Engineer: The target is the flagellar protein FliL from Budvicia aquatica, possibly just one domain of it. The site spans a helical stretch and neighboring strands, and the binder is a nanobody.

Target sequence: MNTEGYEHYLLLDLALTASNEELANKVESAIPLIQSSTVNLLTNMNYSDIRSMSVVELRQKLLDEYKKAYEELKMTVTFNDVLISKMVFQ

Starting nanobody: DVQLVESGGGLVHPGGSLRLSCAASGRTFSTYTMGWFRQAPGKDREFVAAISRNGGRTYYADSVQGRFTISRDNDKNSVYLQMNSLKPEDTAVYYCAASSKILLGSPPEFFDYWGRGTQVTVSS

The two are predicted to dock like this:
């Protein structure tokens, strides 16, 4: 998924994993929530702070944000993990 | 666990059209996100298009947006790439690819299975 900041651009390639086909279909249906949660997290952070983060740190923040969004909607988490292929700062 | 075979490549003049097909065999086709990539000689393999497992979401590289259309037919275990308004810079080997992941971006490393490719040449 590609996400843009205000004065700067951040390109993220993300993927989610699930344990089986049924859970994967539920993750697929929740992609709009996952996308909006990603944007909300990143737009509330300073660009310099994001740029200084490791991939591992960003992955954990994304996981935490997604779990929080699911909890607020009283949804059961259906994904196992989020994968980040690259972070491109512009 | 899935084998992919591309077809439909060939030689066309600029402005022409081609339709690529990718036939899948093996595991259930509907469980995979499908994509098309291309590679020109001496260049890195680049993303062209991807389509979600149920076909509800499609993604395109900026260079092909509006000219190419990806589609799938899960009953026929096939994915297609309709290529219109072809340009010489579209010349490449086109690869079909499959991923078991739920993709929000389409880098090559997220795709687990690859076809052997089909040549597309756009030339006068």
């Amino acid at each position: 998924m590609n996400t843009e900041g205000y004065e700067h651009y951040l390109l993220l390639d993300l993927a989610l994993t699930a344990s089986n086909e049924e859970l994967a279909n539920k993750v697929e249906s929740a992609i709009p929530l996952i996308q909006s949660s990603t944007v909300n997290l990143l737009t509330n952070m300073n660009y310099s702070d994001i740029r200084s983060m490791s991939v591992v740190e960003l992955r954990q923040k994304l996981l935490d944000e997604y779990k929080k969004a699911y909890e607020e909607l009283k949804m059961t988490v259906t994904f196992n993990d989020v994968l980040i292929s690259k972070m491109v700062f512009q | 666990d899935v084998q992919l075979v591309e077809s439909g490549g060939g030689l066309v003049h600029p402005g022409g059209s081609l339709r690529l097909s990718c036939a899948a065999s093996g595991r259930t086709f509907s469980t995979y996100t499908m994509g098309w990539f291309r590679q020109a000689p001496g260049k890195d393999r680049e993303f062209v298009a991807a389509i979600s497992r149920n076909g509800g979401r499609t993604y395109y590289a900026d260079s092909v947006q509006g000219r190419f259309t990806i589609s799938r037919d899960n009953d026929k275990n096939s994915v297609y790439l309709q290529m219109n308004s072809l340009k010489p810079e579209d010349t490449a080997v086109y690869y079909c690819a499959a991923s078991s992941k739920i993709l929000l971006g389409s880098p090559p490393e997220f795709f687990d299975y690859w076809g052997r490719g089909t040549q597309v040449t756009v030339s006068s």

Analyst: The structures here are models, so every effect on binding is predicted rather than measured. Numbering is sequential along each chain, with no antibody scheme. The nanobody's CDR3 loop makes most of the contact, reaching the target's strands around L14 and S85 and its helical surface around I31.

Engineer: Taking the starting design as the baseline, our running best, what does S106E do?

Analyst: S106 in CDR3 only grazes target D13, yet the mutant is strongly disfavored by the calculation. No reliable bound arrangement emerges. Glutamate may be repelled by the similarly charged D13.

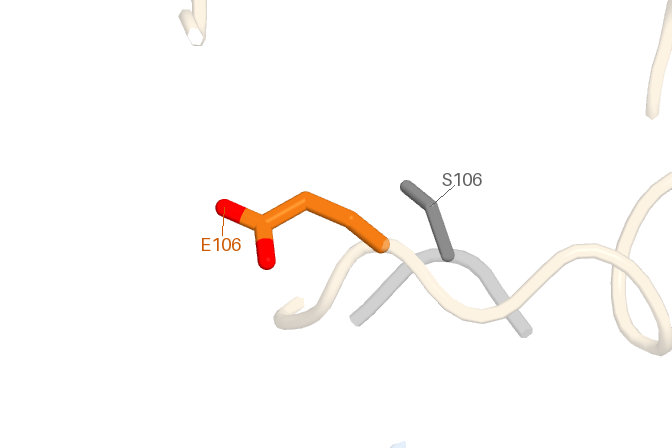
Close-up of S106E, with the old side chain gray and the new one orange; target residues, blue when drawn, are too distant to appear. These views use one predicted model apiece and draw its polar contacts as dashes; the text follows the consensus of the predictions, so the two can differ.

Engineer: And G105Y, next door?

Analyst: G105 makes a backbone-to-backbone hydrogen bond with target L14. The calculation heavily disfavors tyrosine and cannot place the nanobody with confidence. Having no side chain probably lets glycine approach the strand more closely than a bulky residue can.

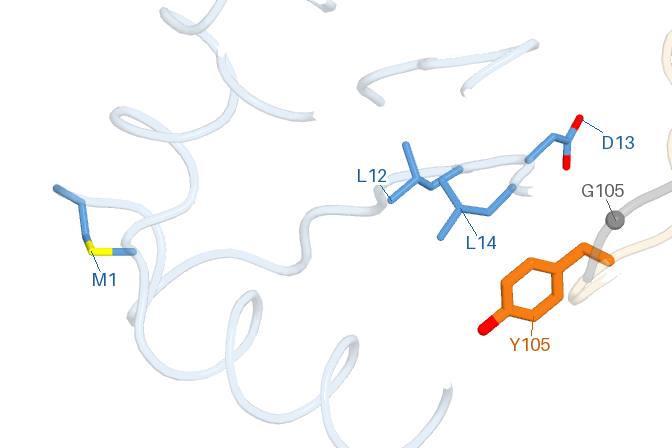
G105Y beside target M1, L12, D13 and L14.

Engineer: What about R53L, L104F and G105F together?

Analyst: R53 in CDR2 brushes target E21, A24, N25 and E28. L104 in CDR3 rests against target M1, L14, L16, I31 and Q35, with backbone hydrogen bonds to M1 and L14, while G105 also bonds to L14. This mutant is disfavored by a wide margin, and its placement is uncertain. Adjacent rings could crowd the strand, but no single mutation can be blamed.

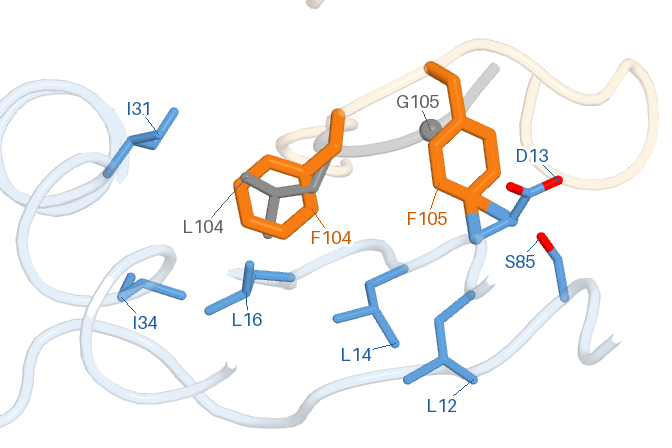
L104F and G105F among target residues including L14, L16 and I31.

Engineer: How does L104I fare alone?

Analyst: It replaces the leucine lying between target L14 and L16 on the strand and I31 on the helix. Though conservative, it is sharply disfavored, with no dependable pose. Isoleucine is the same size but branches nearer the backbone, so shape seems to matter here.

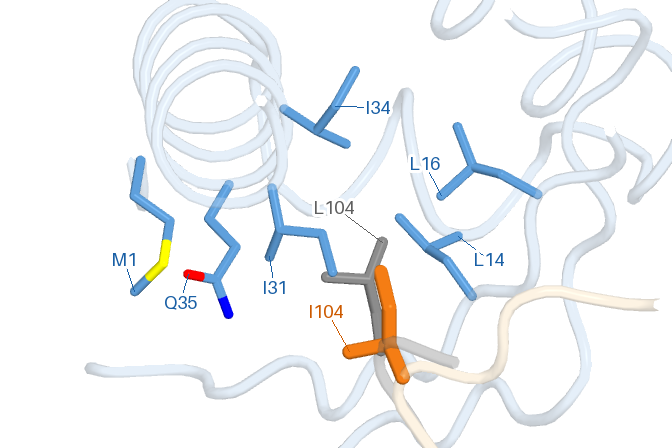
L104I with target M1, L14, L16, I31, I34 and Q35.

Engineer: What happens with L104Y?

Analyst: The same leucine, with its largely nonpolar contacts, gives way to a ring bearing a hydroxyl. The calculation strongly disfavors it and leaves the new contacts unresolved. Tyrosine may be too large for the space between strand and helix.

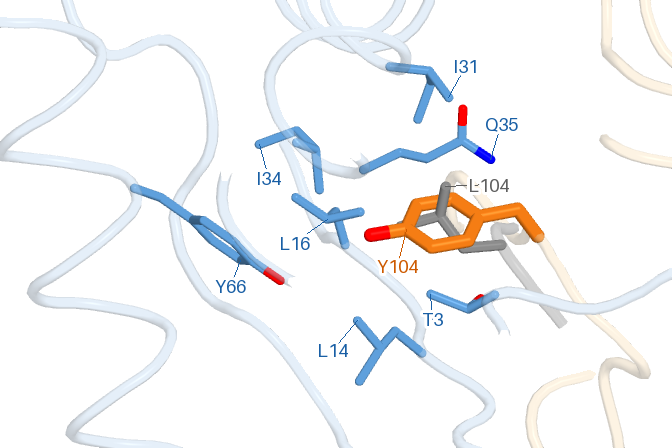
L104Y amid target residues including L14, L16, I31 and Y66.

Engineer: Back at binder position 106, what about S106G?

Analyst: This removes the side chain from a residue that merely skims target D13. The mutant falls far below the baseline, without a trustworthy pose. That faint contact doesn't explain it; glycine might make the loop too flexible.

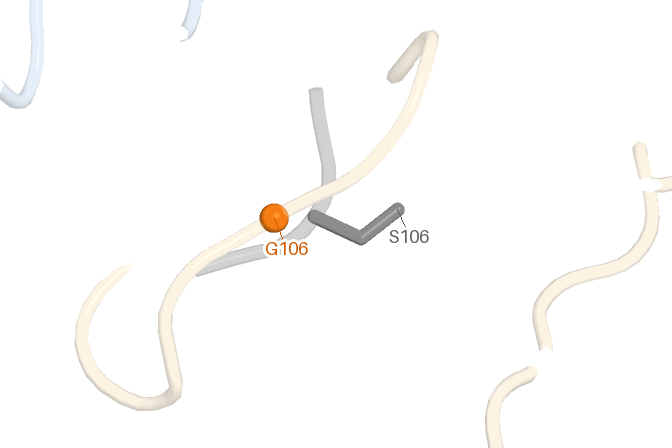
S106G superimposed on the baseline pose, with no target residue near enough to draw.

Engineer: What does I102W do in CDR3?

Analyst: I102 shares a backbone hydrogen bond with target L16 and nestles against L16, A24, V27, E28 and I31. Tryptophan is heavily disfavored by the calculation. The complex becomes uncertain, plausibly because the double ring overfills a space that suits isoleucine.

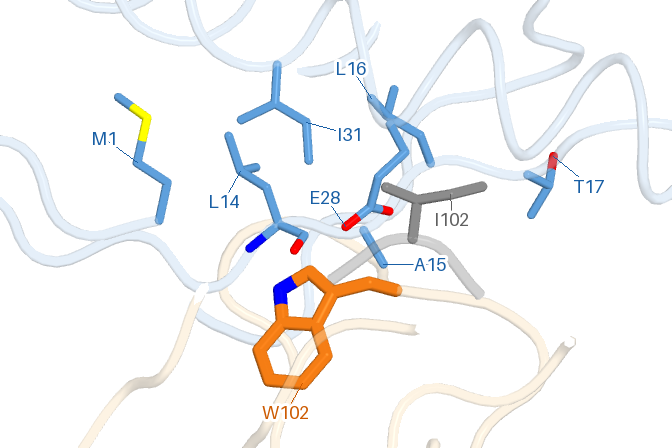
I102W laid onto the baseline pose, near target residues including L16, E28 and I31.

Engineer: And I102F?

Analyst: Phenylalanine replaces that same isoleucine against target L16 and the helix. It too is strongly disfavored, yielding no convincing placement. Together, these substitutions suggest that a nonpolar side chain must also be compact to fit here.

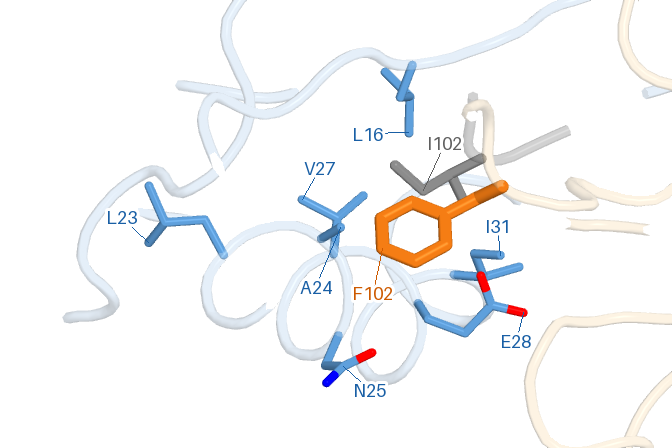
I102F overlaid on the baseline pose, with target residues including L16, A24, V27 and I31.

Engineer: How about L104V?

Analyst: This shortens the side chain that reaches target L16, I31 and Q35. The calculation disfavors it severely and settles on no clear pose. Since valine, isoleucine and tyrosine all fare poorly, the spot appears to need leucine's particular reach and branching.

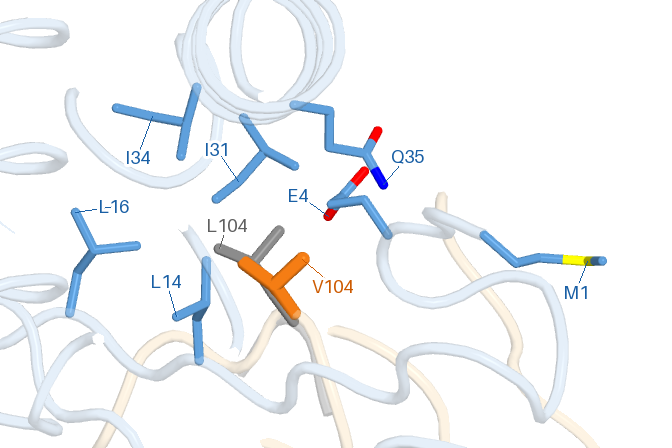
L104V with target residues including M1, L14, L16 and I31.

Engineer: Suppose S52H, G105E and F110V come together?

Analyst: S52 in CDR2 lightly touches target E28, G105 bonds to target L14, and F110 in CDR3 covers target D13, L14, A15, L83 and S85. The combination is strongly disfavored, and its contacts can't be trusted. Losing the glycine or shrinking the aromatic cover could each contribute, but their effects aren't separated.

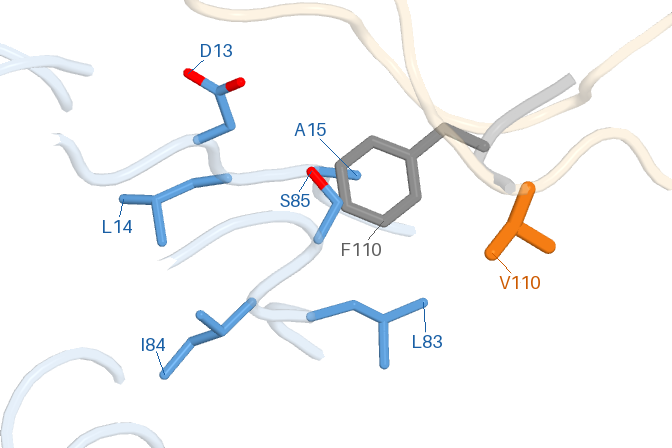
F110V opposite target D13, L14, A15, L83, I84 and S85.

Engineer: What of T31H, L104I and F110Y?

Analyst: T31 in CDR1 leans on target E21, L104 sits between strand and helix, and F110 lies across the strands. This mutant also ranks far behind, with no reliable pose. L104I is heavily disfavored alone and may be explanation enough, so we learn little about the other mutations.

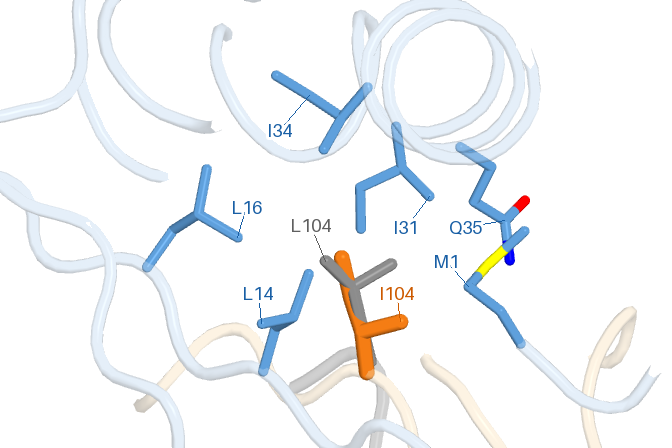
L104I in the triple mutant, with target residues including L14, L16 and I31.

Engineer: What does T33E do in CDR1?

Analyst: T33 has no persistent contact with the target. The mutation is favored by the calculation and joins the baseline. E33 makes no steady contact either, but binder R53 gains a salt bridge to target E28, while binder I102 stops resting against E28. The effect may be indirect, perhaps through the positioning of nearby side chains.

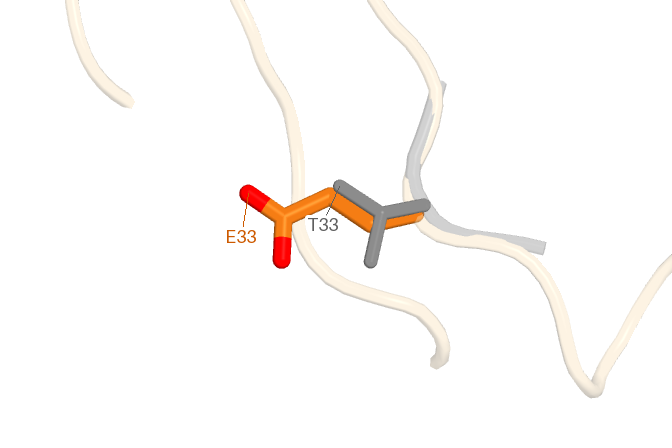
T33E, with no target residue close enough to show.

Engineer: On that baseline, how does S106T fare?

Analyst: The serine still just grazes target D13. The calculation favors threonine, so it is carried forward with T33E. T106 touches D13 just as lightly. Meanwhile, binder R53 loses its packing and salt bridge with target E28, and binder L104 loses its packing against target Q35, so contacts don't explain the gain. A small, neutral, branched residue might steady the loop in a way glycine and glutamate cannot.

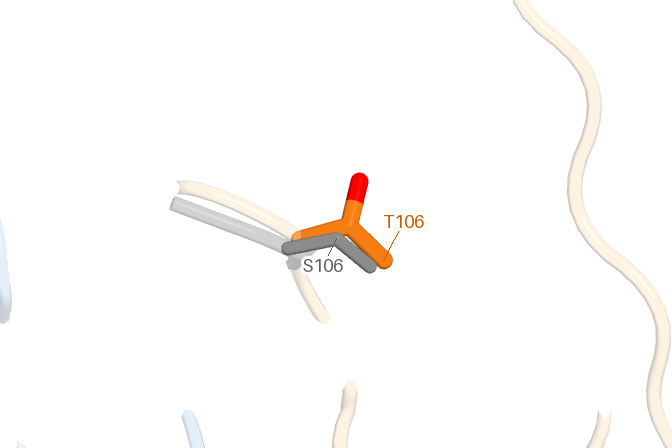
S106T, with no target residue within drawing range.

Engineer: And the same exchange elsewhere in CDR3, S99T?

Analyst: S99 makes no lasting target contact. The mutant is neither favored nor disfavored, and the baseline stays. T99 also lacks a steady contact, although the salt bridge from binder R53 to target E28 returns. That bridge seems a poor guide to the outcome.

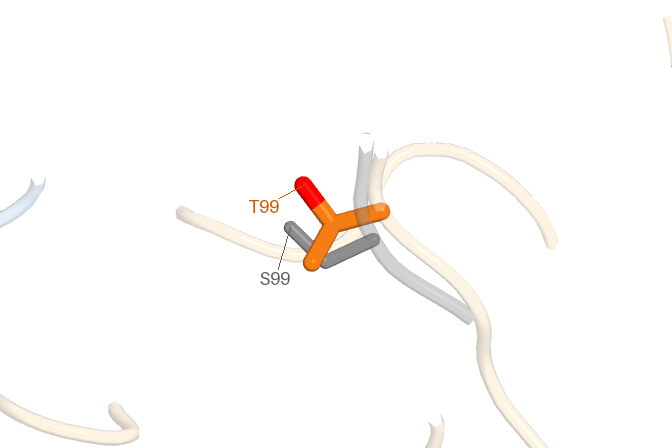
S99T, without any target residue near enough to include.

Engineer: What about N54Y in CDR2?

Analyst: N54 brushes target E28. The calculation rates the mutant about level with the baseline, so it isn't kept. Y54 forms a hydrogen bond to target E21, which may gain little over the bonds both groups could make with water.

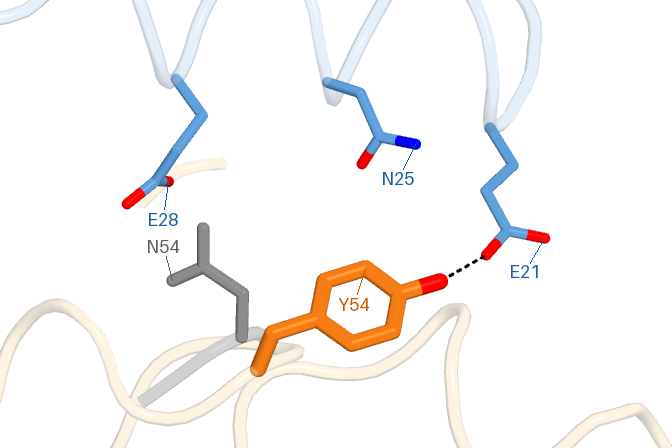
N54Y near target E21, N25 and E28.

Engineer: How do T31N, S52V and S99T do as a set?

Analyst: T31 rests on target E21, S52 skims target E28, and S99 has no steady partner on the target. The set is favored by the calculation, and all three enter the baseline. N31, V52 and T99 keep much the same contacts as their predecessors, but binder S30 gains a hydrogen bond to target E21 and binder L104 again meets target Q35. Subtle loop adjustments may be responsible. S99T alone makes little difference, and neither other mutation is isolated, so credit stays with the set.

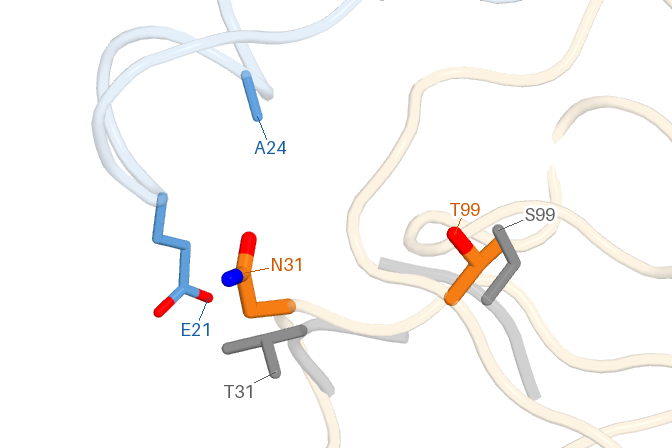
T31N and S99T with target E21 and A24.

Engineer: What happens with N31D, R57W and L103P?

Analyst: N31 lies against target E21. R57 in CDR2 forms a salt bridge with target E28 and leans on I31, and L103 in CDR3 grazes target L14 and A15. The calculation strongly disfavors this mutant and finds no dependable pose. Aspartate could repel E21, tryptophan cannot form the salt bridge, and proline could distort the backbone between binder I102 and L104. Any of these might contribute.

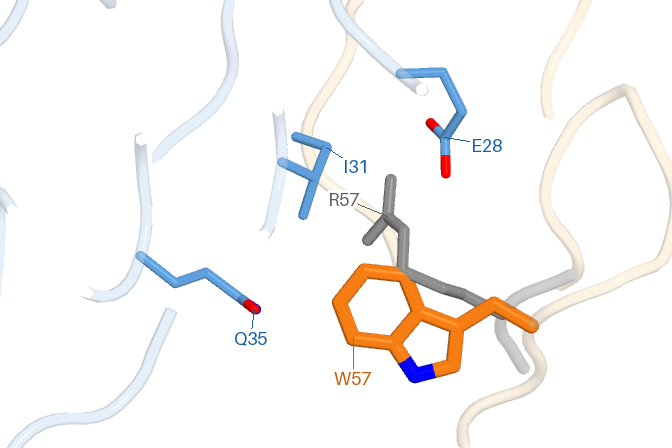
R57W placed on the baseline pose, with target E28, I31 and Q35.

Engineer: And N31S, R53K and G105D?

Analyst: N31 contacts target E21, R53 now just brushes target A24 and N25, and G105 holds its backbone bond to target L14. The mutant is heavily disfavored, its placement is unclear, and the baseline stands. G105D is a reasonable suspect, since every mutant replacing that glycine fares badly, but it isn't isolated here.

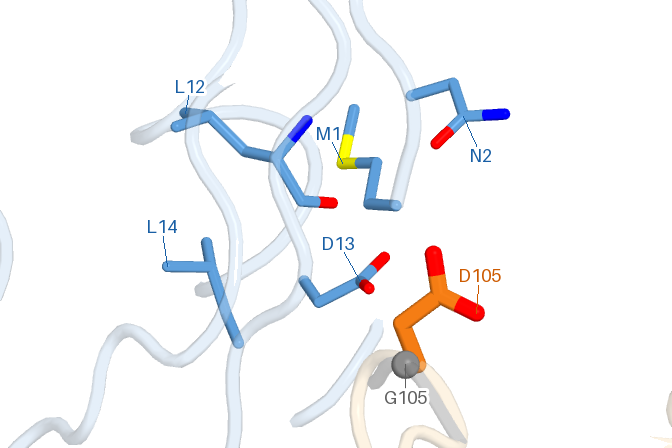
G105D alongside target M1, N2, L12, D13 and L14.

Engineer: Which design comes out best overall?

Analyst: The one carrying T31N, T33E, S52V, S99T and S106T. The calculation strongly favors it over the start, and its interface is predicted with confidence.

Final nanobody: DVQLVESGGGLVHPGGSLRLSCAASGRTFSNYEMGWFRQAPGKDREFVAAIVRNGGRTYYADSVQGRFTISRDNDKNSVYLQMNSLKPEDTAVYYCAATSKILLGTPPEFFDYWGRGTQVTVSS

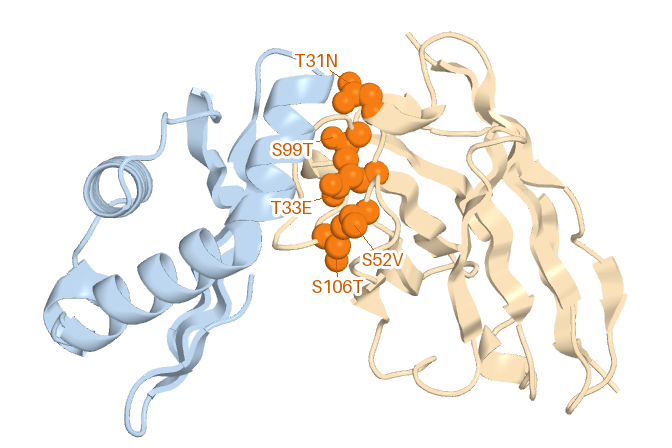
The whole final complex, with the target pale blue, the binder pale orange and side chains that differ from the start as orange spheres.

Engineer: So what does this target want from a binder?

Analyst: The predictions favor a CDR3 that hydrogen-bonds its backbone to target M1, L14 and L16. That loop does best with compact, nonpolar I102, leucine specifically at 104, and glycine at 105. Around them, binder F110 covers the strands, K101 lies against target A15 and L83, P107 meets target D13 and S85, and E109 hydrogen-bonds to target S85. On the helix, binder R57 pairs with target E28, while S30 and N31 offer polar partners to target E21. These surrounding roles rest on modeled contacts, since none is tested by a single mutation.

The favored mutations are modest ones at the edge of the interface or outside it, such as threonine at binder position 106. Binder E33 is favored too, although it ends up near the like charge of target E28. The predictions argue against aromatic rings at binder positions 102, 104 and 105, a shorter or differently branched side chain at 104, and glutamate or glycine at 106.